# Fitting a nanobody to an anti-sigma factor antagonist

A serine sits where a loop turns into a helix on the target, an anti-sigma factor antagonist from Bacillota. The starting nanobody meets it with the backbone of its third binding loop, CDR3, while CDR1, CDR2 and part of the framework cover the neighbouring, mostly helical surface.

Target sequence: MGFRKEIIEREGKPPIINLYGELDIYATQDFKNDSIELLKSSQDDLYLDFTNLDYIDSTGLGALISILKESQEIGKNIYLIEVNDRIRKLFKITQLEDMFKFIGEIDE

Starting nanobody: EVQLVESGGGLVQTGGSLRLSCTASGSISRFVFMGWYRQVPGTQYELVAGIISDGTTLYEDSVKGRFTISRDNAKNTLYLQMNSLKPEDTGMYYCAGLGAFEDELSWGQGTQVTVSS

Predicted complex (target, then binder):
Amino acid sequence: MGFRKEIIEREGKPPIINLYGELDIYATQDFKNDSIELLKSSQDDLYLDFTNLDYIDSTGLGALISILKESQEIGKNIYLIEVNDRIRKLFKITQLEDMFKFIGEIDE
Amino acid sequence: EVQLVESGGGLVQTGGSLRLSCTASGSISRFVFMGWYRQVPGTQYELVAGIISDGTTLYEDSVKGRFTISRDNAKNTLYLQMNSLKPEDTGMYYCAGLGAFEDELSWGQGTQVTVSS
Repeated sequence: MGFRKEIIEREGKPPIINLYGELDIYATQDFKNDSIELLKSSQDDLYLDFTNLDYIDSTGLGALISILKESQEIGKNIYLIEVNDRIRKLFKITQLEDMFKFIGEIDE
Repeated sequence: EVQLVESGGGLVQTGGSLRLSCTASGSISRFVFMGWYRQVPGTQYELVAGIISDGTTLYEDSVKGRFTISRDNAKNTLYLQMNSLKPEDTGMYYCAGLGAFEDELSWGQGTQVTVSS
């Protein structure tokens, strides 16, 4: 029921953050900070895996916007893997869907 | 619950400037995300600029460098400073906000911006 994340660093490949549970106001600051630090320290783009993430609220969306802004400033991409329909709705109502890169699995 | 009221629209010539304001009947600090949207009749709304509670801003590519979104929580007001206006910027401009746990935007009534050549 809470939120947790798992950072997977891979030799020669972009890092992945696996997300679990529900991302809300209680978790967003740590998630944002850890993701931005990984973007800055890595040589590669960043993958965020939503397969096991059931829900985000607008504070979670805000964290993703901050991470996106940082990635643009340093010339890297972020990819959102397996975002479910419930979470995707928040991107659609705000019209942010086209600003993020949604993919079904990490193979490119 | 919270009402959003836009103002500052009008008729302006190409190259001109306008500043849009969106005043809330209550605290805008309840909104984690706020944005300015625009619509030409018969089309979909498009996000022009957004701002989140930590001050991070984002912009549609066509307005980057020309428009600036900002918010003043003490005045319960969201702003859009629009410089170097083009006829393509013509449309109805709406303020909208999204609170925590909400799944729908709270919308204002809109203010018309018309840019003549």

Residues are numbered sequentially along each chain, not by an antibody convention. All structures and binding effects here are computed, and only experiments could confirm them. Each design makes one replacement in the incumbent, the best binder so far.

## 1. Glycine 99 to proline

Gly99, in the binder's CDR3, hydrogen bonds through its backbone to target Ser58. With proline here, predicted affinity holds about level, and the starting nanobody remains the incumbent. The backbone bond survives, and binder Phe101 gains a contact with target Ile25 and a backbone hydrogen bond to Ser58. These additions bring no evident benefit.

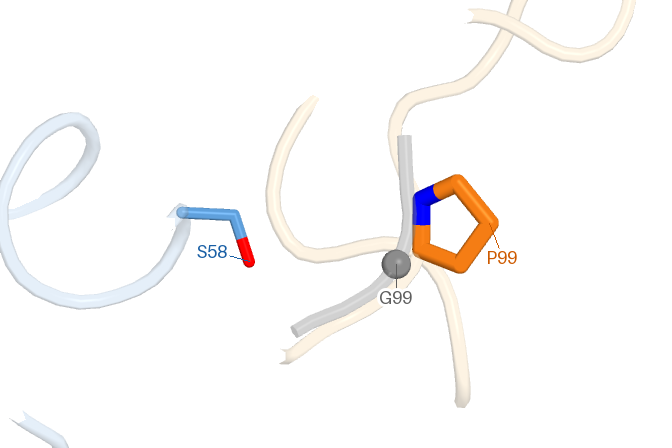
Glycine 99 to proline beside target Ser58, with the old residue in gray, the new in orange and the target in blue. These views use one predicted model apiece and draw its polar contacts as dashes; the text counts only contacts that most of the models share.

## 2. Phenylalanine 101 to glutamate

The ring of Phe101, also in CDR3, rests against target Asp57. Computed binding goes up with glutamate, and this design becomes the incumbent. Glu101 only grazes target Ser58, but binder Ala100 gains a backbone-to-backbone hydrogen bond with that serine. Removing a bulky, nonpolar ring from beside an acidic residue may let the loop settle more favorably.

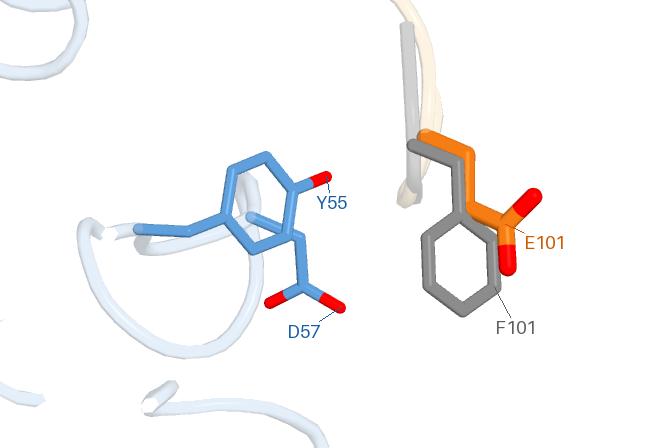
Phenylalanine 101 to glutamate, with target Tyr55 and Asp57.

## 3. Threonine 56 to serine

In the incumbent, Thr56 of CDR2 hydrogen bonds to target Ser66 and lies against target Lys69. Predicted affinity falls sharply with serine, so threonine stays. Ser56 hardly reaches either partner, and the backbone-to-backbone bond from binder Ala100 to target Ser58 disappears. Serine keeps the hydroxyl but lacks the methyl group, which probably provides packing and helps orient that hydroxyl.

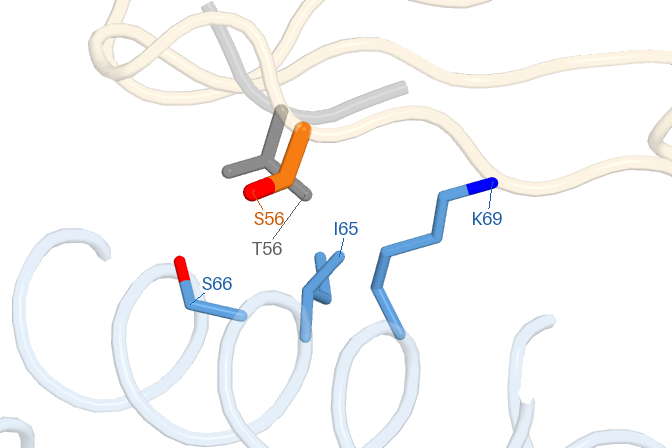
Threonine 56 to serine, with target Ile65, Ser66 and Lys69.

## 4. Glutamate 101 to glutamine

This replacement removes the charge from binder Glu101, which lightly touches target Ser58. Computed binding is essentially unchanged, and glutamate is retained. Gln101 makes only glancing contact with target Asp57 and Ser58. The earlier gain at this position therefore seems to come from exchanging phenylalanine for a flexible polar residue, with no need for a negative charge.

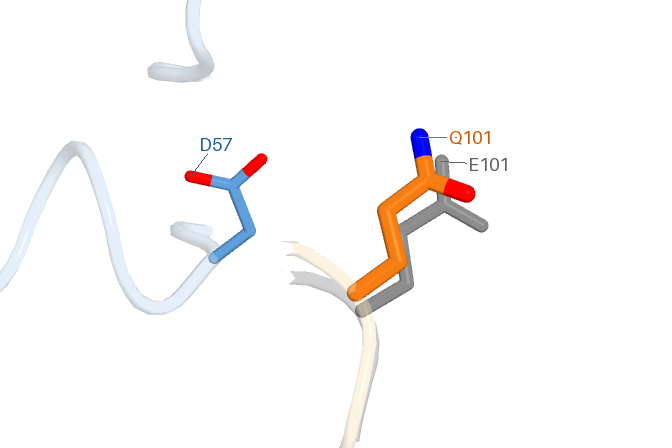
Glutamate 101 to glutamine, with target Asp57.

## 5. Glutamate 104 to aspartate

Glu104 in CDR3 just brushes target Ile93. When it is shortened to aspartate, computed binding goes down, and the incumbent stands. Asp104 brushes the same residue, so the contacts do not explain the loss.

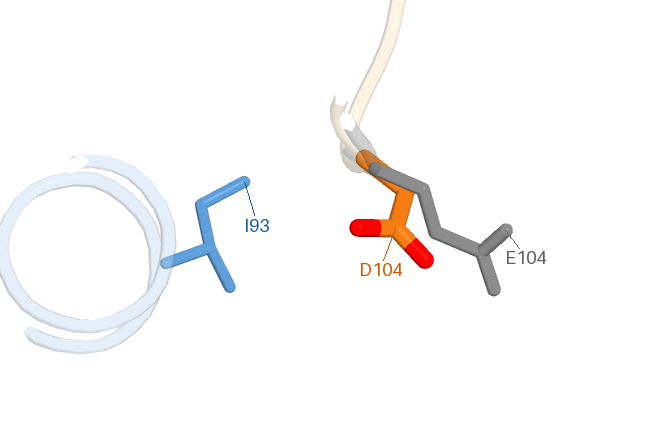
Glutamate 104 to aspartate, with target Ile93.

## 6. Glutamate 104 to valine

Binder Glu104, at the fringe of target Ile93, now gives way to a branched, nonpolar residue. Predicted affinity stays about where it was, and glutamate remains. Val104 is no more engaged with Ile93 than its predecessor. Apparently neither a negative charge nor a long side chain is required here, which points to something particular about aspartate.

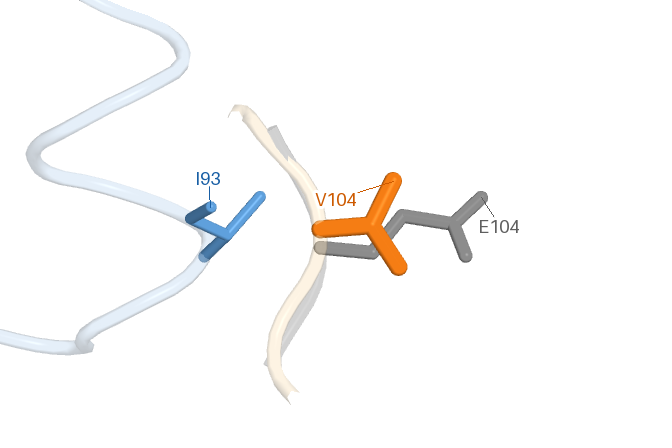
Glutamate 104 to valine, with target Ile93.

## 7. Alanine 100 to valine

Ala100 in CDR3 holds target Ser58 through backbone hydrogen bonds. Predicted affinity rises with valine, giving a new incumbent that carries both Val100 and Glu101. The hydrogen bonds persist, and the larger side chain now lies against target Thr59. Valine probably adds nonpolar contact while remaining compact enough to leave the backbone in place.

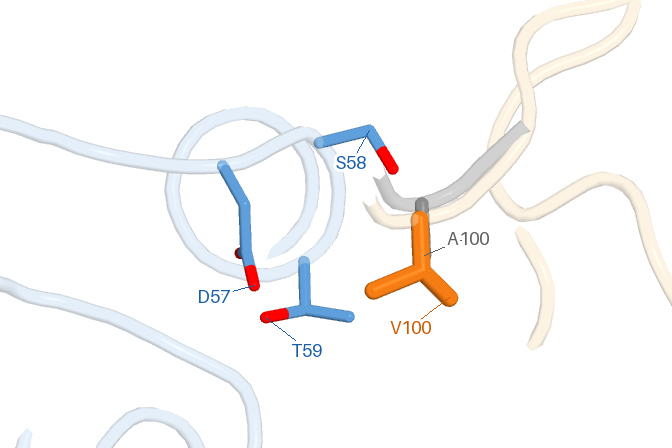
Alanine 100 to valine, with target Asp57, Ser58 and Thr59.

## 8. Glutamate 104 to aspartate, alongside Val100

Binder Glu104 still only skims target Ile93 in the new incumbent. Aspartate again sends computed binding down and is not kept. The light touch on Ile93 remains, but binder Val100 loses its backbone-to-backbone bond with target Ser58, and binder Asp103 loses a salt bridge to target Lys89. Aspartate's carboxylate sits close to the main chain and may favor a different loop shape from the one glutamate and valine allow.

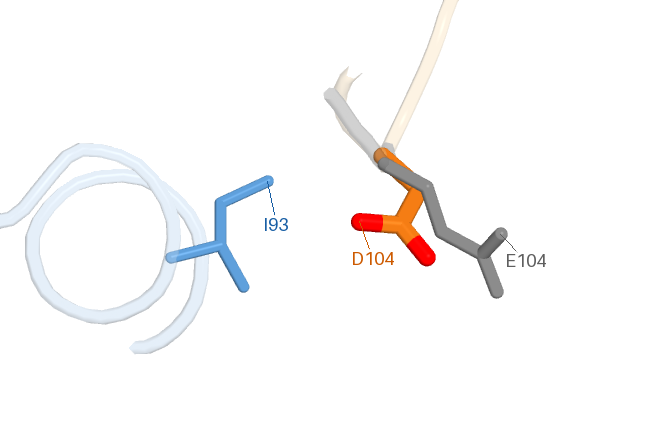
Glutamate 104 to aspartate, shown near target Ile93.

## 9. Glutamate 104 to proline

Proline takes the place of binder Glu104, whose only target contact is the faint one with Ile93. The fall in predicted affinity is large, and the incumbent is unchanged. Pro104 also grazes Ile93, while the same Val100 backbone bond and Asp103 salt bridge are lost. Proline restricts backbone angles and has no amide hydrogen, so the result supports the idea that this position acts through the shape of CDR3.

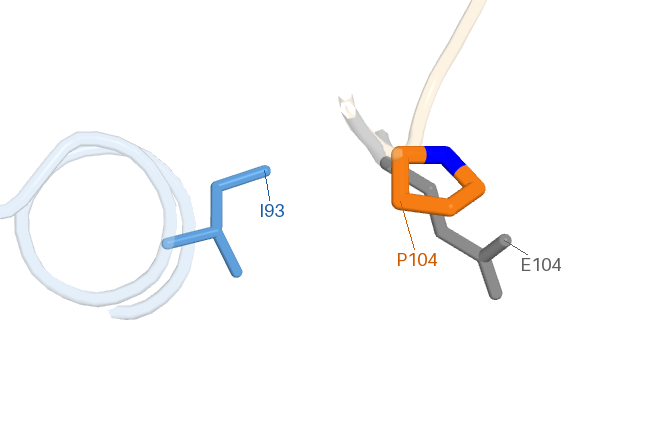
Glutamate 104 to proline, with target Ile93.

## 10. Valine 32 to lysine

Val32, in the binder's CDR1, nestles against target Ser58 and Thr59. Computed binding goes down steeply with lysine, so valine stays. The lysine keeps contact with Ser58 alone, and binder Val100 loses both its Thr59 contact and its backbone-to-backbone bond to Ser58. A long, charged side chain likely disturbs the close fit where CDR1 and CDR3 meet the target together.

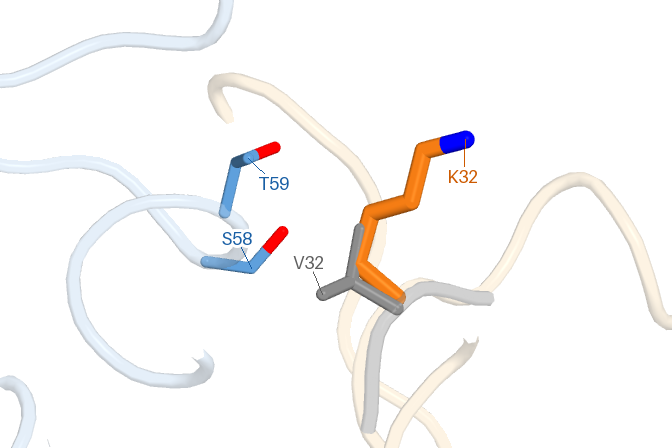
Valine 32 to lysine, with target Ser58 and Thr59.

## 11. Valine 100 to lysine

Binder Val100 combines backbone bonding to target Ser58 with side-chain contact to Thr59. Predicted affinity falls when it becomes lysine, and the design is set aside. Lys100 reaches target Ile25 as well as Thr59 and still hydrogen bonds to Ser58, but the backbone-to-backbone bond is gone. The extra reach seems not to make up for a less well seated loop.

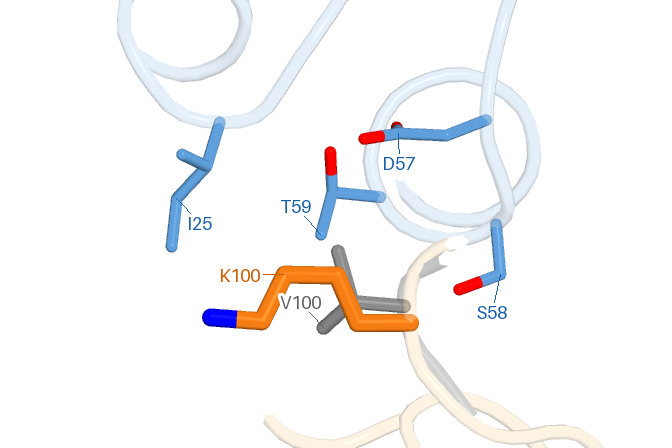
Valine 100 to lysine, with target Ile25, Asp57, Ser58 and Thr59.

## 12. Leucine 58 to asparagine

The binder's Leu58, in CDR2, sits against target Ile65 and Met99. With asparagine, computed binding goes down by a wide margin, and leucine is retained. Asn58 touches Met99 but no longer Ile65. A polar amide is probably a poor match for this hydrophobic patch, where it would shed water without finding good hydrogen-bond partners.

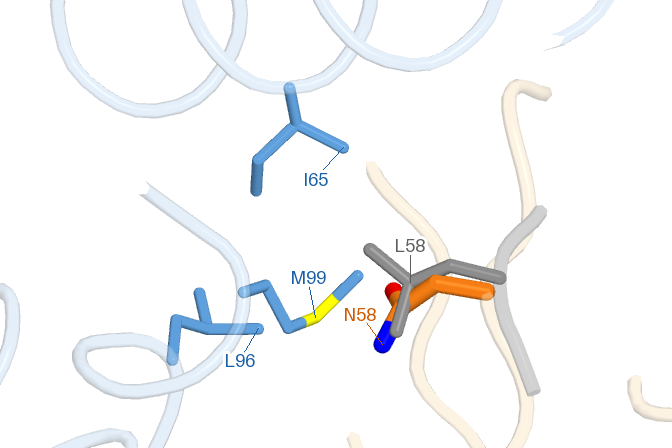
Leucine 58 to asparagine, with target Ile65, Leu96 and Met99.

## 13. Leucine 105 to glutamine

Leu105, near the end of CDR3, has only slight contact with target Ile93 and Thr94 in the incumbent. Glutamine makes predicted affinity fall a long way and is not carried forward. Gln105 grazes only Ile93. Binder Leu47 gains contact with target Met99, but binder Phe33 leaves target Thr94, binder Tyr45 loses its backbone bond to target Gln95, and binder Val100 leaves target Thr59. Such scattered changes suggest that leucine supports the binder's own surface and thereby sets how it meets the target.

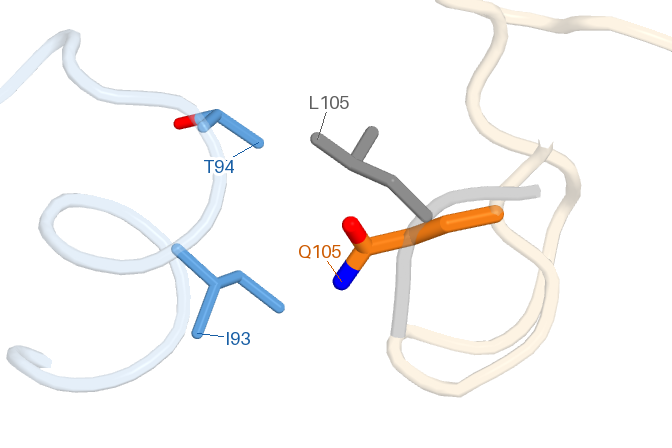
Leucine 105 to glutamine, with target Ile93 and Thr94.

## 14. Isoleucine 52 to threonine

Ile52 in CDR2 covers target Gly62 and Ile65, about a helical turn apart. Computed binding goes down with threonine, leaving the incumbent in place. Thr52 keeps Ile65 but loses Gly62, while new contacts form between binder Phe33 and target Leu96 and between binder Thr56 and target Ile65. Glycine leaves a hollow on a helix, which the larger, nonpolar isoleucine probably fills better.

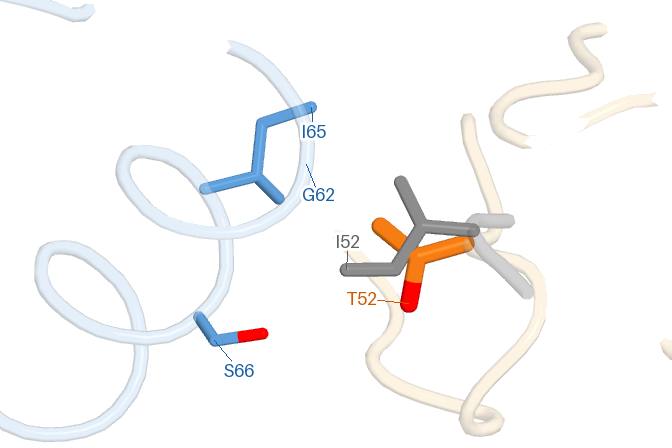
Isoleucine 52 to threonine, with target Gly62, Ile65 and Ser66.

## 15. Aspartate 54 to glycine

Asp54 in CDR2 forms a salt bridge with target Lys32 and a hydrogen bond with target Ser66. Predicted affinity scarcely moves with glycine, and aspartate stays. Gly54 has no lasting target contact, and the bridge from binder Asp103 to target Lys89 also vanishes. These polar interactions may be worth little because water competes for them. That also makes the Asp103 bridge a less likely explanation for the losses at position 104.

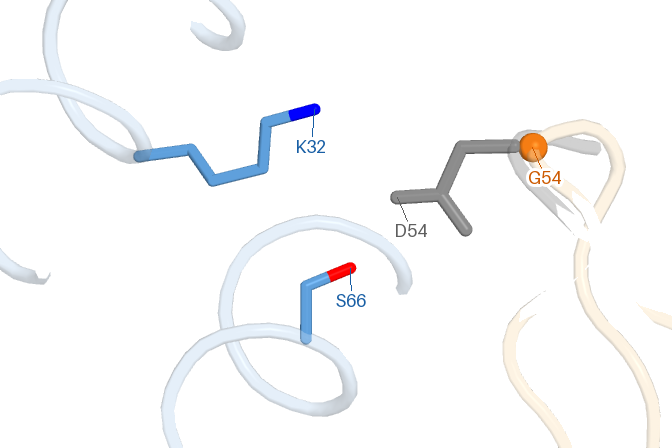
Aspartate 54 to glycine, with target Lys32 and Ser66.

## 16. Leucine 98 to valine

Leu98, near the start of CDR3, leans on target Ser58. Computed binding goes down heavily with valine, so leucine is kept. Val98 still contacts the serine, but binder Val100 loses its backbone-to-backbone bond to it. Valine is shorter and branches nearer the main chain, which may shift the loop even though the position stays hydrophobic.

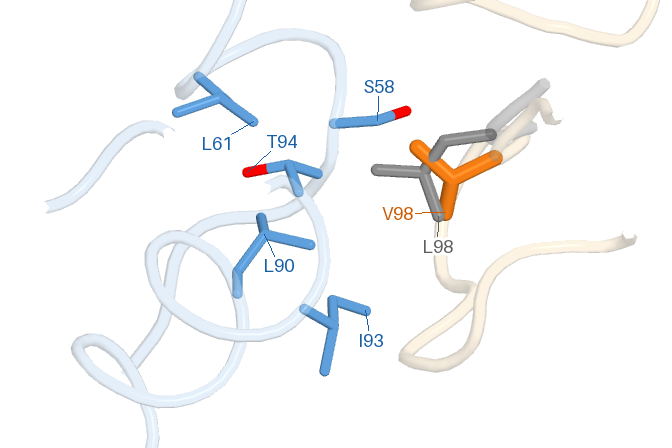
Leucine 98 to valine, with target Ser58, Leu61, Leu90, Ile93 and Thr94.

## The final design and what the target wants

The best design overall carries two replacements, phenylalanine 101 to glutamate and alanine 100 to valine. Its predicted affinity is higher than that of the starting nanobody, and its interface is modelled with confidence.

Final nanobody: EVQLVESGGGLVQTGGSLRLSCTASGSISRFVFMGWYRQVPGTQYELVAGIISDGTTLYEDSVKGRFTISRDNAKNTLYLQMNSLKPEDTGMYYCAGLGVEEDELSWGQGTQVTVSS

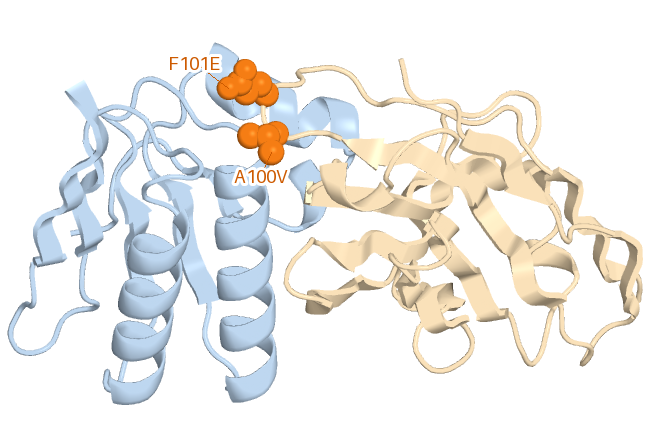
The final complex, with the target in pale blue, the binder in pale orange and the side chains that differ from the start as orange spheres.

The predictions favor a CDR3 whose backbone hydrogen bonds closely to target Ser58. Around that serine and Thr59, they prefer compact valines at binder positions 32 and 100, leucine at 98, and glutamate or glutamine over phenylalanine at 101.

Along target Gly62, Ile65 and Met99, they favor the full hydrophobic side chains of binder Ile52 and Leu58, with binder Thr56 reaching target Ser66 and Lys69. Binder Phe33, Tyr37, Tyr45, Leu47 and Thr57 also line the interface, but no replacement tests them. The salt bridges appear dispensable.

The predictions argue against lysine at binder positions 32 and 100, polar replacements at 52 and 58, and trimming the side chains at 56 and 98. They also disfavor aspartate or proline at 104 and glutamine at 105. Those positions hardly meet the target, yet they seem to hold in place the residues that do.